User: How does a small protein hold on to a surface that combines greasy side chains, the exposed backbone of a strand and scattered charges? The target is a restriction endonuclease type IV Mrr domain-containing protein from Nostocales, possibly just one domain of it, and the design is a 72-residue minibinder.

Target: MMLVGQLRQYGFQAKTEVKFNGGYADIYTNWQGNTIIEIKKYLTRKTIYEAFGQLNLYSRGGDYKLVIAGFNPSDPNEQESSLRIASIVEQDGRVQVLFIDANSSY

Starting binder: QDFARRVSPDDVSPDERPIVVAINVVMLRKAKEEGDLSIDFLHQHKHFFRFLNSKLAEELLREIEELLEELQ

Model: It has to cover the nonpolar surface while giving partners to the polar groups it hides from water. This binder approaches the task with three helices and a short strand. The structures and binding effects described here are all predictions and may be mistaken.

User: What does the replacement P18A, in the first helix, do?

Model: Computed binding goes up, and this candidate becomes the baseline, the design on which further replacements are made. Binder Pro18 rests against target Tyr10 and Phe12, while alanine meets target Leu7 and Tyr10. Alanine suits a helix and lacks proline's ring, so it may let this turn settle more comfortably against the nonpolar patch.

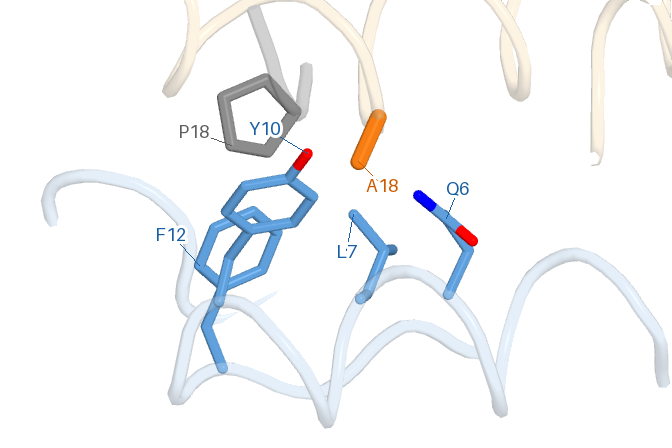
P18A is shown with the old side chain in gray, the new one in orange, and target Gln6, Leu7, Tyr10 and Phe12 in blue. Each close-up shows one of several predicted models, with close polar atoms joined by dashes; the text goes by what most predictions agree on, which may be fewer bonds.

User: And A31F, farther along that helix?

Model: It is a poorer predicted binder, so Ala31 stays. Alanine has no lasting target contact, whereas phenylalanine reaches target Lys41, Tyr42 and Phe71. Elsewhere, binder Asp15 loses its hydrogen bond to target Trp31, and binder Arg5 comes off target Leu98. Making room for the ring may disturb the wider fit.

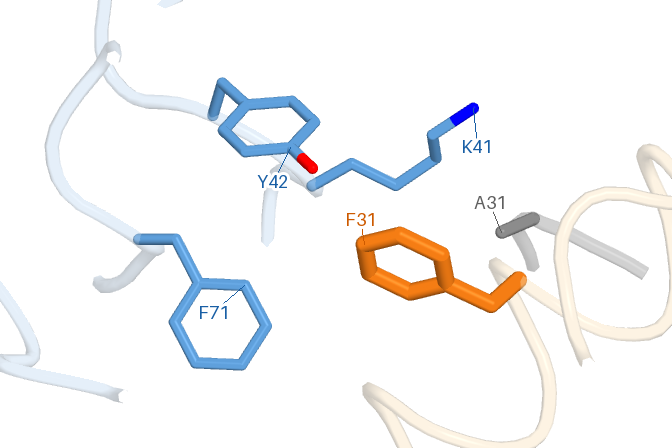
A31F is shown beside target Lys41, Tyr42 and Phe71.

User: What about F41L, in the second helix?

Model: Computed binding is about the same, and the baseline keeps Phe41. The ring lies against target Lys41 and Phe71, and leucine retains only Phe71. With contacts along the binder's first helix both gained and lost, a smaller hydrophobic side chain seems adequate here.

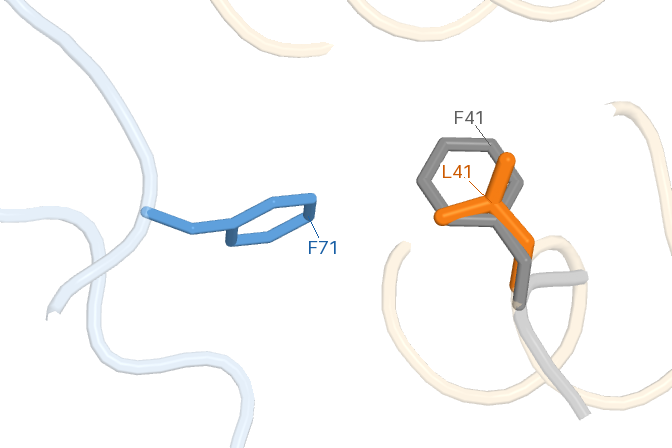
F41L is shown near target Phe71, with the old binder laid onto the new pose.

User: How does D15F, near the start of the first helix, fare?

Model: Computed binding goes down sharply, so Asp15 remains. The aspartate is linked to target Trp31 by a hydrogen bond involving backbone, while the candidate has no reliable placement on the target. A small polar residue often suits the start of a helix, and a bulky ring may upset that geometry.

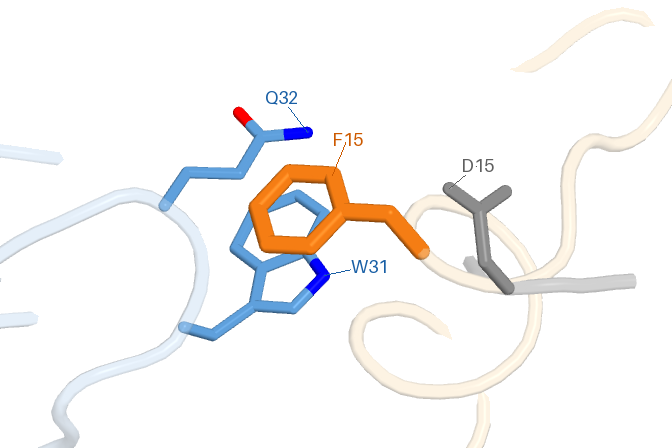
D15F is shown near target Trp31 and Gln32, with the candidate laid onto the earlier pose.

User: What happens with R5D, in the strand?

Model: This is a far poorer predicted binder and is set aside. Binder Arg5 pairs its backbone with target Val97 and Phe99 and leans on Leu98. With aspartate, no dependable binding arrangement emerges. Aspartate is short, negative and a poor strand former, any of which could undermine the pairing.

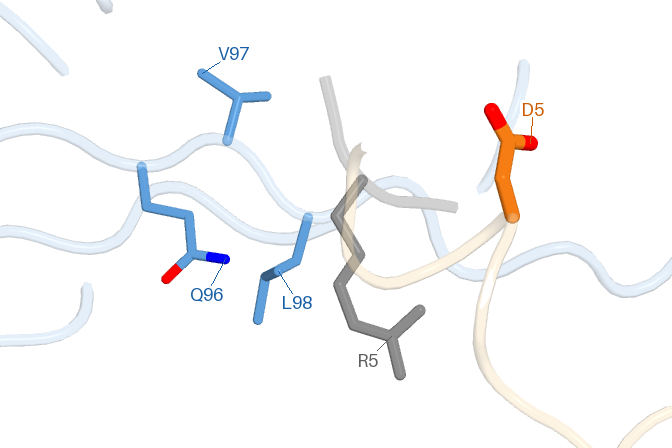
R5D is shown near target Gln96, Val97 and Leu98, with the candidate laid onto the earlier pose.

User: And R5Y at the same position?

Model: Computed binding goes down, so Arg5 is kept. Tyrosine preserves the backbone bonds to target Val97 and Phe99 and the contact with Leu98, although binder Asp15 loses its bond to target Trp31. Both replacements here remove a positive charge, which may matter, but the local contacts do not explain the decline.

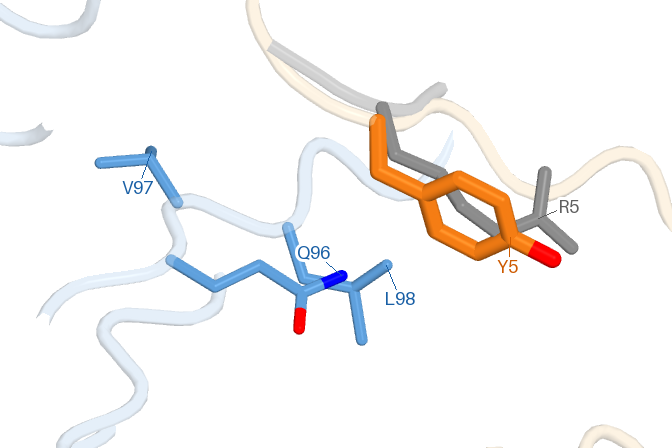
R5Y is shown alongside target Gln96, Val97 and Leu98.

User: What does S8N do in the loop after the strand?

Model: It makes a poorer predicted binder and is not adopted. Serine only grazes target Asp101, and asparagine brushes Asp101, Ser104 and Tyr106 just as lightly. Such faint contacts leave the cause unclear.

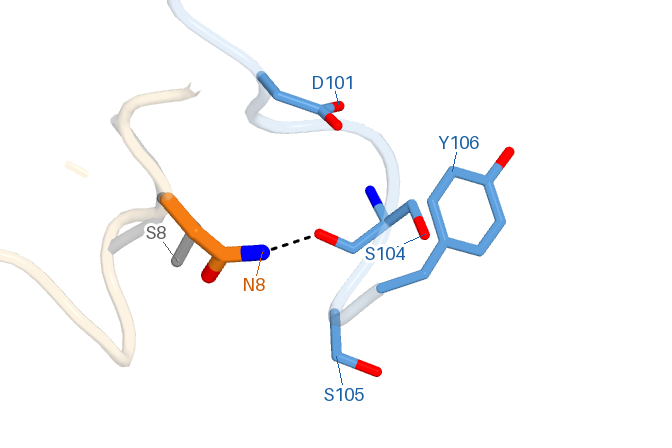
S8N is shown with target Asp101, Ser104, Ser105 and Tyr106.

User: How about I23F, midway along the first helix?

Model: Computed binding goes down a long way, and Ile23 stays. Isoleucine nestles against Ile37, Ile39 and Ala69 on the target's strands, whereas the phenylalanine candidate cannot be placed with confidence. Both side chains are hydrophobic, so shape is the likely problem: the space may be too tight for a rigid ring.

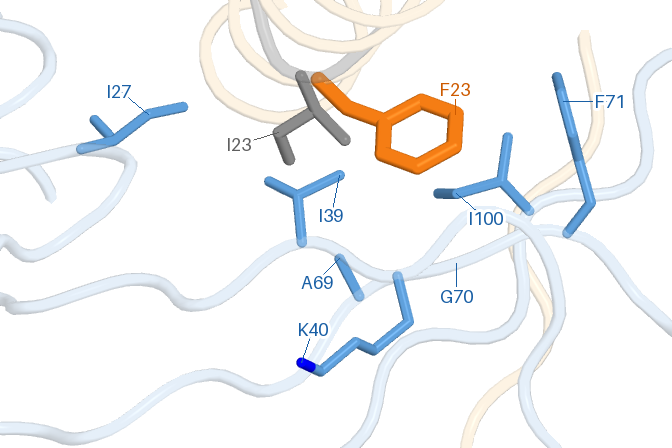
I23F is shown among target Ile27, Ile39, Ala69, Phe71 and Ile100.

User: What follows from V7P, in the strand?

Model: The candidate is a much poorer predicted binder and is dropped. Binder Val7 forms backbone hydrogen bonds with target Phe99 and Asp101, but proline merely skims target Tyr106. The binder shifts, and its Arg5 also loses its pairing with target Val97 and Phe99. Proline has no backbone NH to donate and restricts the chain's shape, which probably unzips the strand.

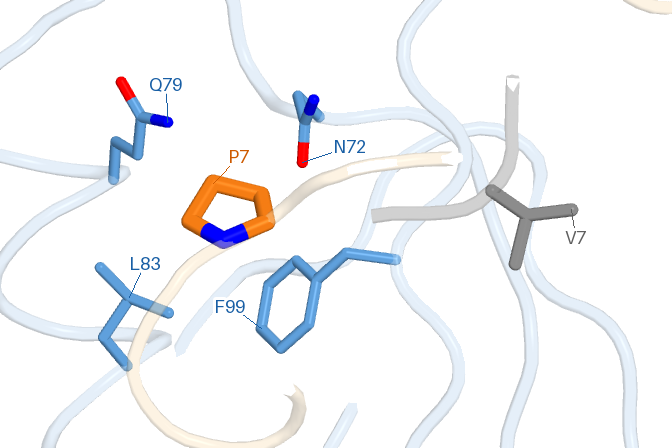
V7P is shown with target Asn72, Gln79, Leu83 and Phe99, with the old binder laid onto the new pose.

User: And N24Y, in the first helix?

Model: Computed binding goes down, leaving Asn24 in place. Asparagine sits at the fringe of target Phe71 and Ile100. Tyrosine finds no steady partner, and binder Asp36 stops resting against target Lys41, so the added bulk appears to bring disturbance without useful contact.

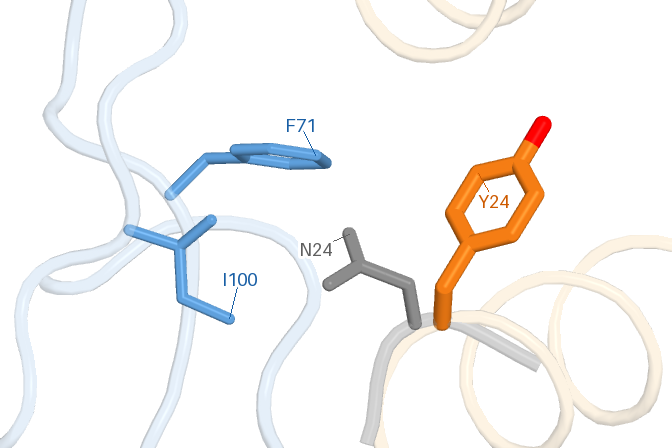
N24Y is shown near target Phe71 and Ile100.

User: What about Q44W, in the second helix?

Model: That is a poorer predicted binder, so Gln44 is retained. Glutamine hydrogen-bonds to target Tyr42 and touches Phe71 and Ala102. Tryptophan gives up that bond, extends over target Ile100 and Asp101, and bonds to the Asp101 backbone. Meanwhile binder Phe48 loses its hold on target Ile100 and Ala102, suggesting that the large ring displaces a useful neighbor.

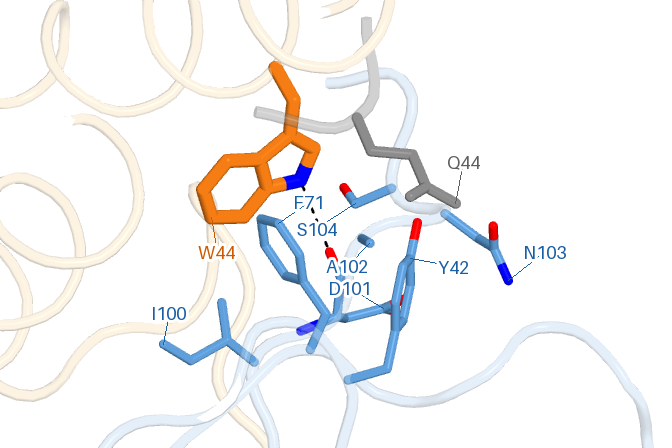
Q44W is shown with target Tyr42, Phe71, Ile100, Asp101 and Ala102.

User: How does F51S, late in the same helix, compare?

Model: Computed binding is essentially unchanged, and the baseline keeps Phe51. Neither side chain makes a persistent target contact, which may be why so large a chemical change is tolerated.

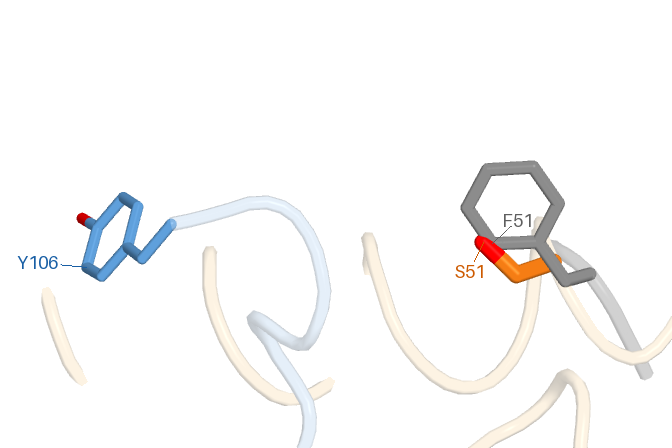
F51S is shown with target Tyr106.

User: What happens with A22L/H47Y/F51L, across the first two helices?

Model: Computed binding goes up, and all three enter the baseline. Binder Ala22 touches target Leu3, while leucine reaches target Leu7 and Ile27. Binder His47 bonds to the backbone of target Ser104, whereas tyrosine lies against target Ala102. Binder position 51 still has no steady partner. Fuller hydrophobic packing by Leu22 is a plausible reason, but no single replacement can be credited.

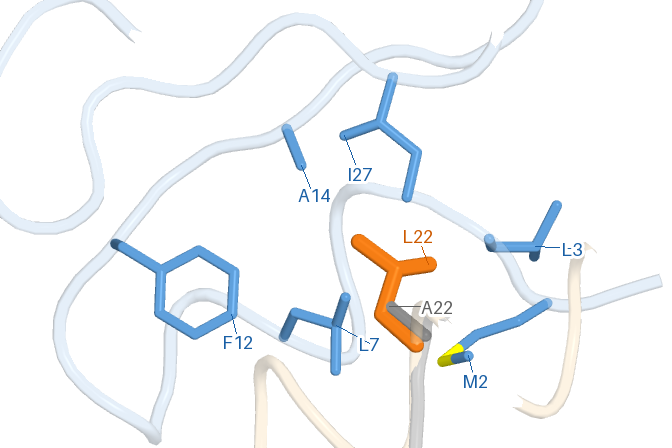
A22L is shown among target Leu3, Leu7, Phe12, Ala14 and Ile27.

User: And A18F/I19Y/D36Q, in the first helix and the following loop?

Model: The result is a far poorer predicted binder, and none is kept. Binder Ala18 touches target Tyr10 and Phe12, but phenylalanine retains only Phe12. Tyrosine in place of binder Ile19 keeps target Trp31 and Ile37 and trades Phe12 for Leu98. Glutamine in place of binder Asp36 preserves the backbone hydrogen bond with target Lys41 but loses the salt bridge and packing. Crowding, the missing charge or both could be responsible.

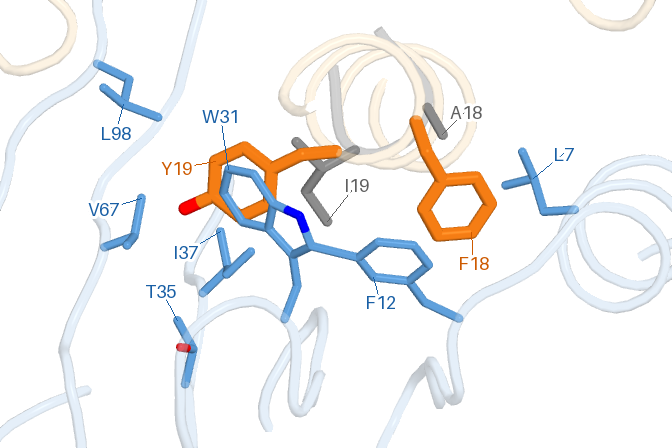
I19Y and A18F are shown with target Leu7, Phe12, Trp31, Ile37 and Leu98.

User: What about R5I/V7Y/L52I, in the strand and the loop after the second helix?

Model: Computed binding goes down, so the baseline stands. Binder Arg5 and Val7 pair with the backbone of target Val97, Phe99 and Asp101, while their replacements make only glancing contacts. Isoleucine also loses the contact that binder Leu52 has with target Tyr10. Lost pairing is a likely cause, even though isoleucine and tyrosine generally suit strands, but the three effects cannot be separated.

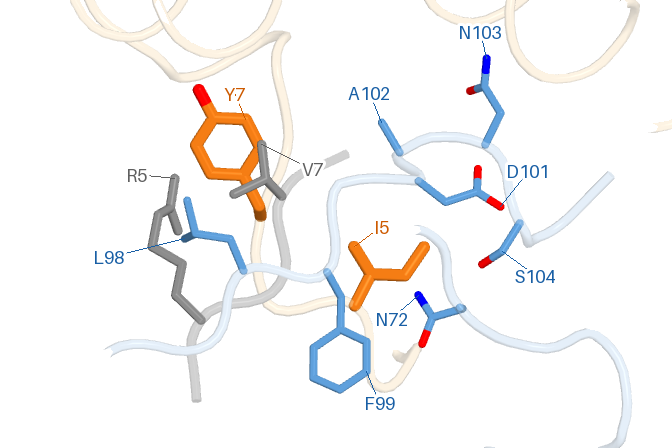
R5I and V7Y are shown near target Leu98, Phe99, Asp101 and Ala102, with the old binder laid onto the new pose.

User: How does A4G/V7I, in and just before the strand, fare?

Model: It is a better predicted binder, and both replacements are carried forward. Glycine keeps the backbone hydrogen bond that binder Ala4 makes with target Glu90, though it no longer touches Phe99. Binder Ile7 preserves valine's pairing with target Phe99 and Asp101 and adds packing against Leu98 and Ile100, which valine reaches only in some designs. The longer branched side chain may fit more snugly, and glycine may ease the approach to the strand.

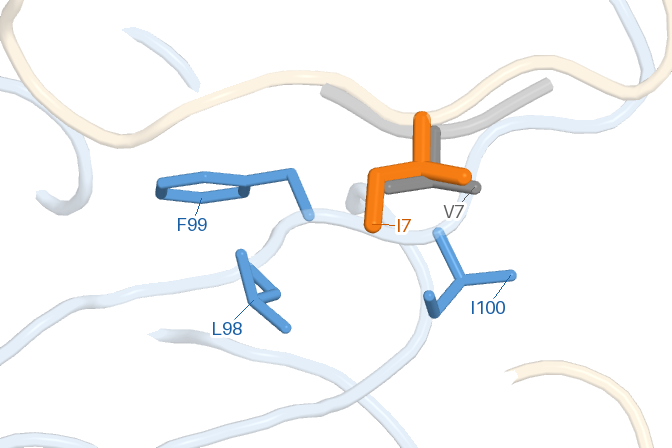
V7I is shown against target Leu98, Phe99 and Ile100.

User: What does S8T do, just past the strand?

Model: Computed binding goes up, and Thr8 joins the baseline. Serine hardly reaches target Asp101, while threonine settles against it. Since asparagine lowers computed binding here, size alone seems insufficient. Threonine's compact branch may supply contact and steady the end of the strand.

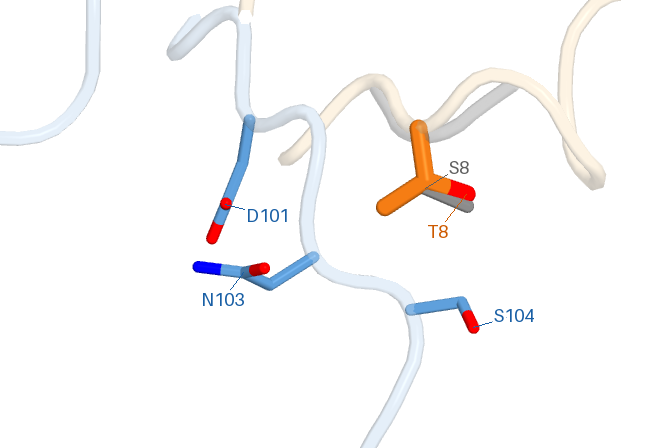
S8T is shown beside target Asp101, Asn103 and Ser104.

User: And F3P/H45A, in the opening loop and second helix?

Model: This candidate is a poorer predicted binder and is not kept. Binder Phe3 rests on target Ser87, while proline meets Leu83 instead. Alanine loses the contact between binder His45 and target Phe71, and binder Asp36 loses its backbone bond with target Lys41. Less cover over the Phe71 ring may be costly, though this pair alone cannot show that.

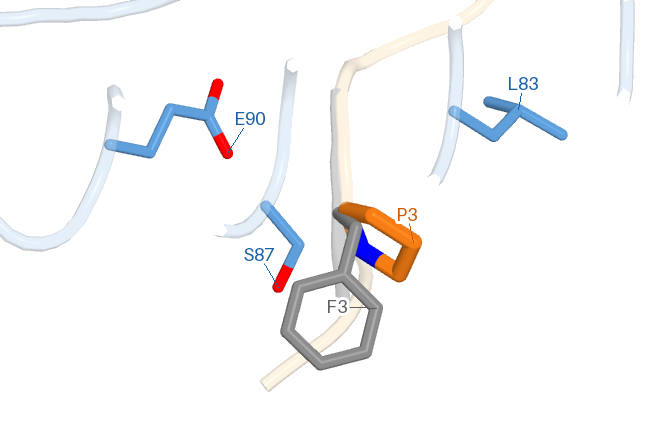
F3P, from the paired replacement, is shown near target Leu83, Ser87 and Glu90.

User: What about F3P alone?

Model: Computed binding holds roughly level, and Phe3 stays. Proline exchanges the packing on target Ser87 for light touches on Ser87 and Glu90, while binder Gln44 gains a hydrogen bond to target Tyr42. This points to H45A, alone or in combination with proline, as the source of the previous decline.

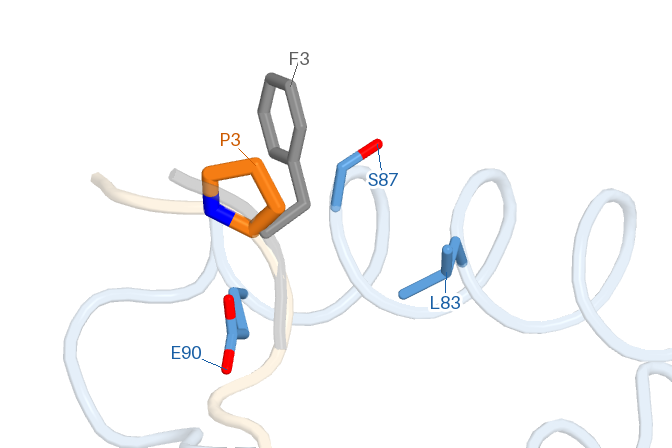
F3P alone is shown near target Leu83, Ser87 and Glu90.

User: Which design is best overall?

Model: The baseline carrying A4G/V7I/S8T/P18A/A22L/H47Y/F51L is a far better predicted binder than the starting design, and its interface is modelled with confidence.

Final binder: QDFGRRITPDDVSPDERAIVVLINVVMLRKAKEEGDLSIDFLHQHKYFFRLLNSKLAEELLREIEELLEELQ

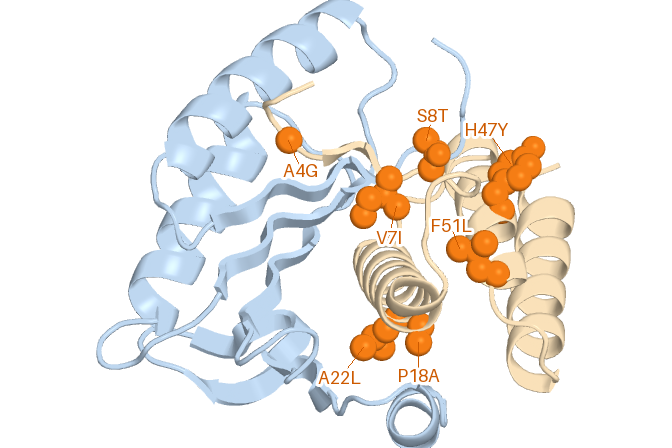
The whole final complex is shown with the target in pale blue, the binder in pale orange and the side chains that differ from the start as orange spheres.

User: What does this target want from a binder?

Model: The predictions favor a short strand paired with the backbone of target Val97, Phe99 and Asp101. On the binder, that means arginine at position 5, a branched hydrophobic residue at 7 to cover target Leu98 and Ile100, and threonine at 8.

They also favor a first helix with a closely fitted aliphatic face. Small binder Ala18 lies by target Tyr10, while binder Ile19, Leu22, Ile23, Val26 and Met27 cover the patch around target Phe12, Ile27, Ile37 and Ile39. In the second helix, binder Phe41, Gln44 and His45 gather around target Phe71, with leucine tolerated at 41, and the rings of binder Tyr47 and Phe48 meet target Ala102. Salt bridges border these surfaces, joining binder Arg29, Lys30 and Asp36 to target Glu17, Asp26 and Lys41 respectively, although none is tested alone.

Binder positions 3 and 51 appear more forgiving. The predictions argue against proline at 7, aspartate or tyrosine at 5, asparagine at 8 and probably trimming His45. They also disfavor large aromatic rings at 15, 23, 24, 31 and 44, even where the ring makes new contacts of its own.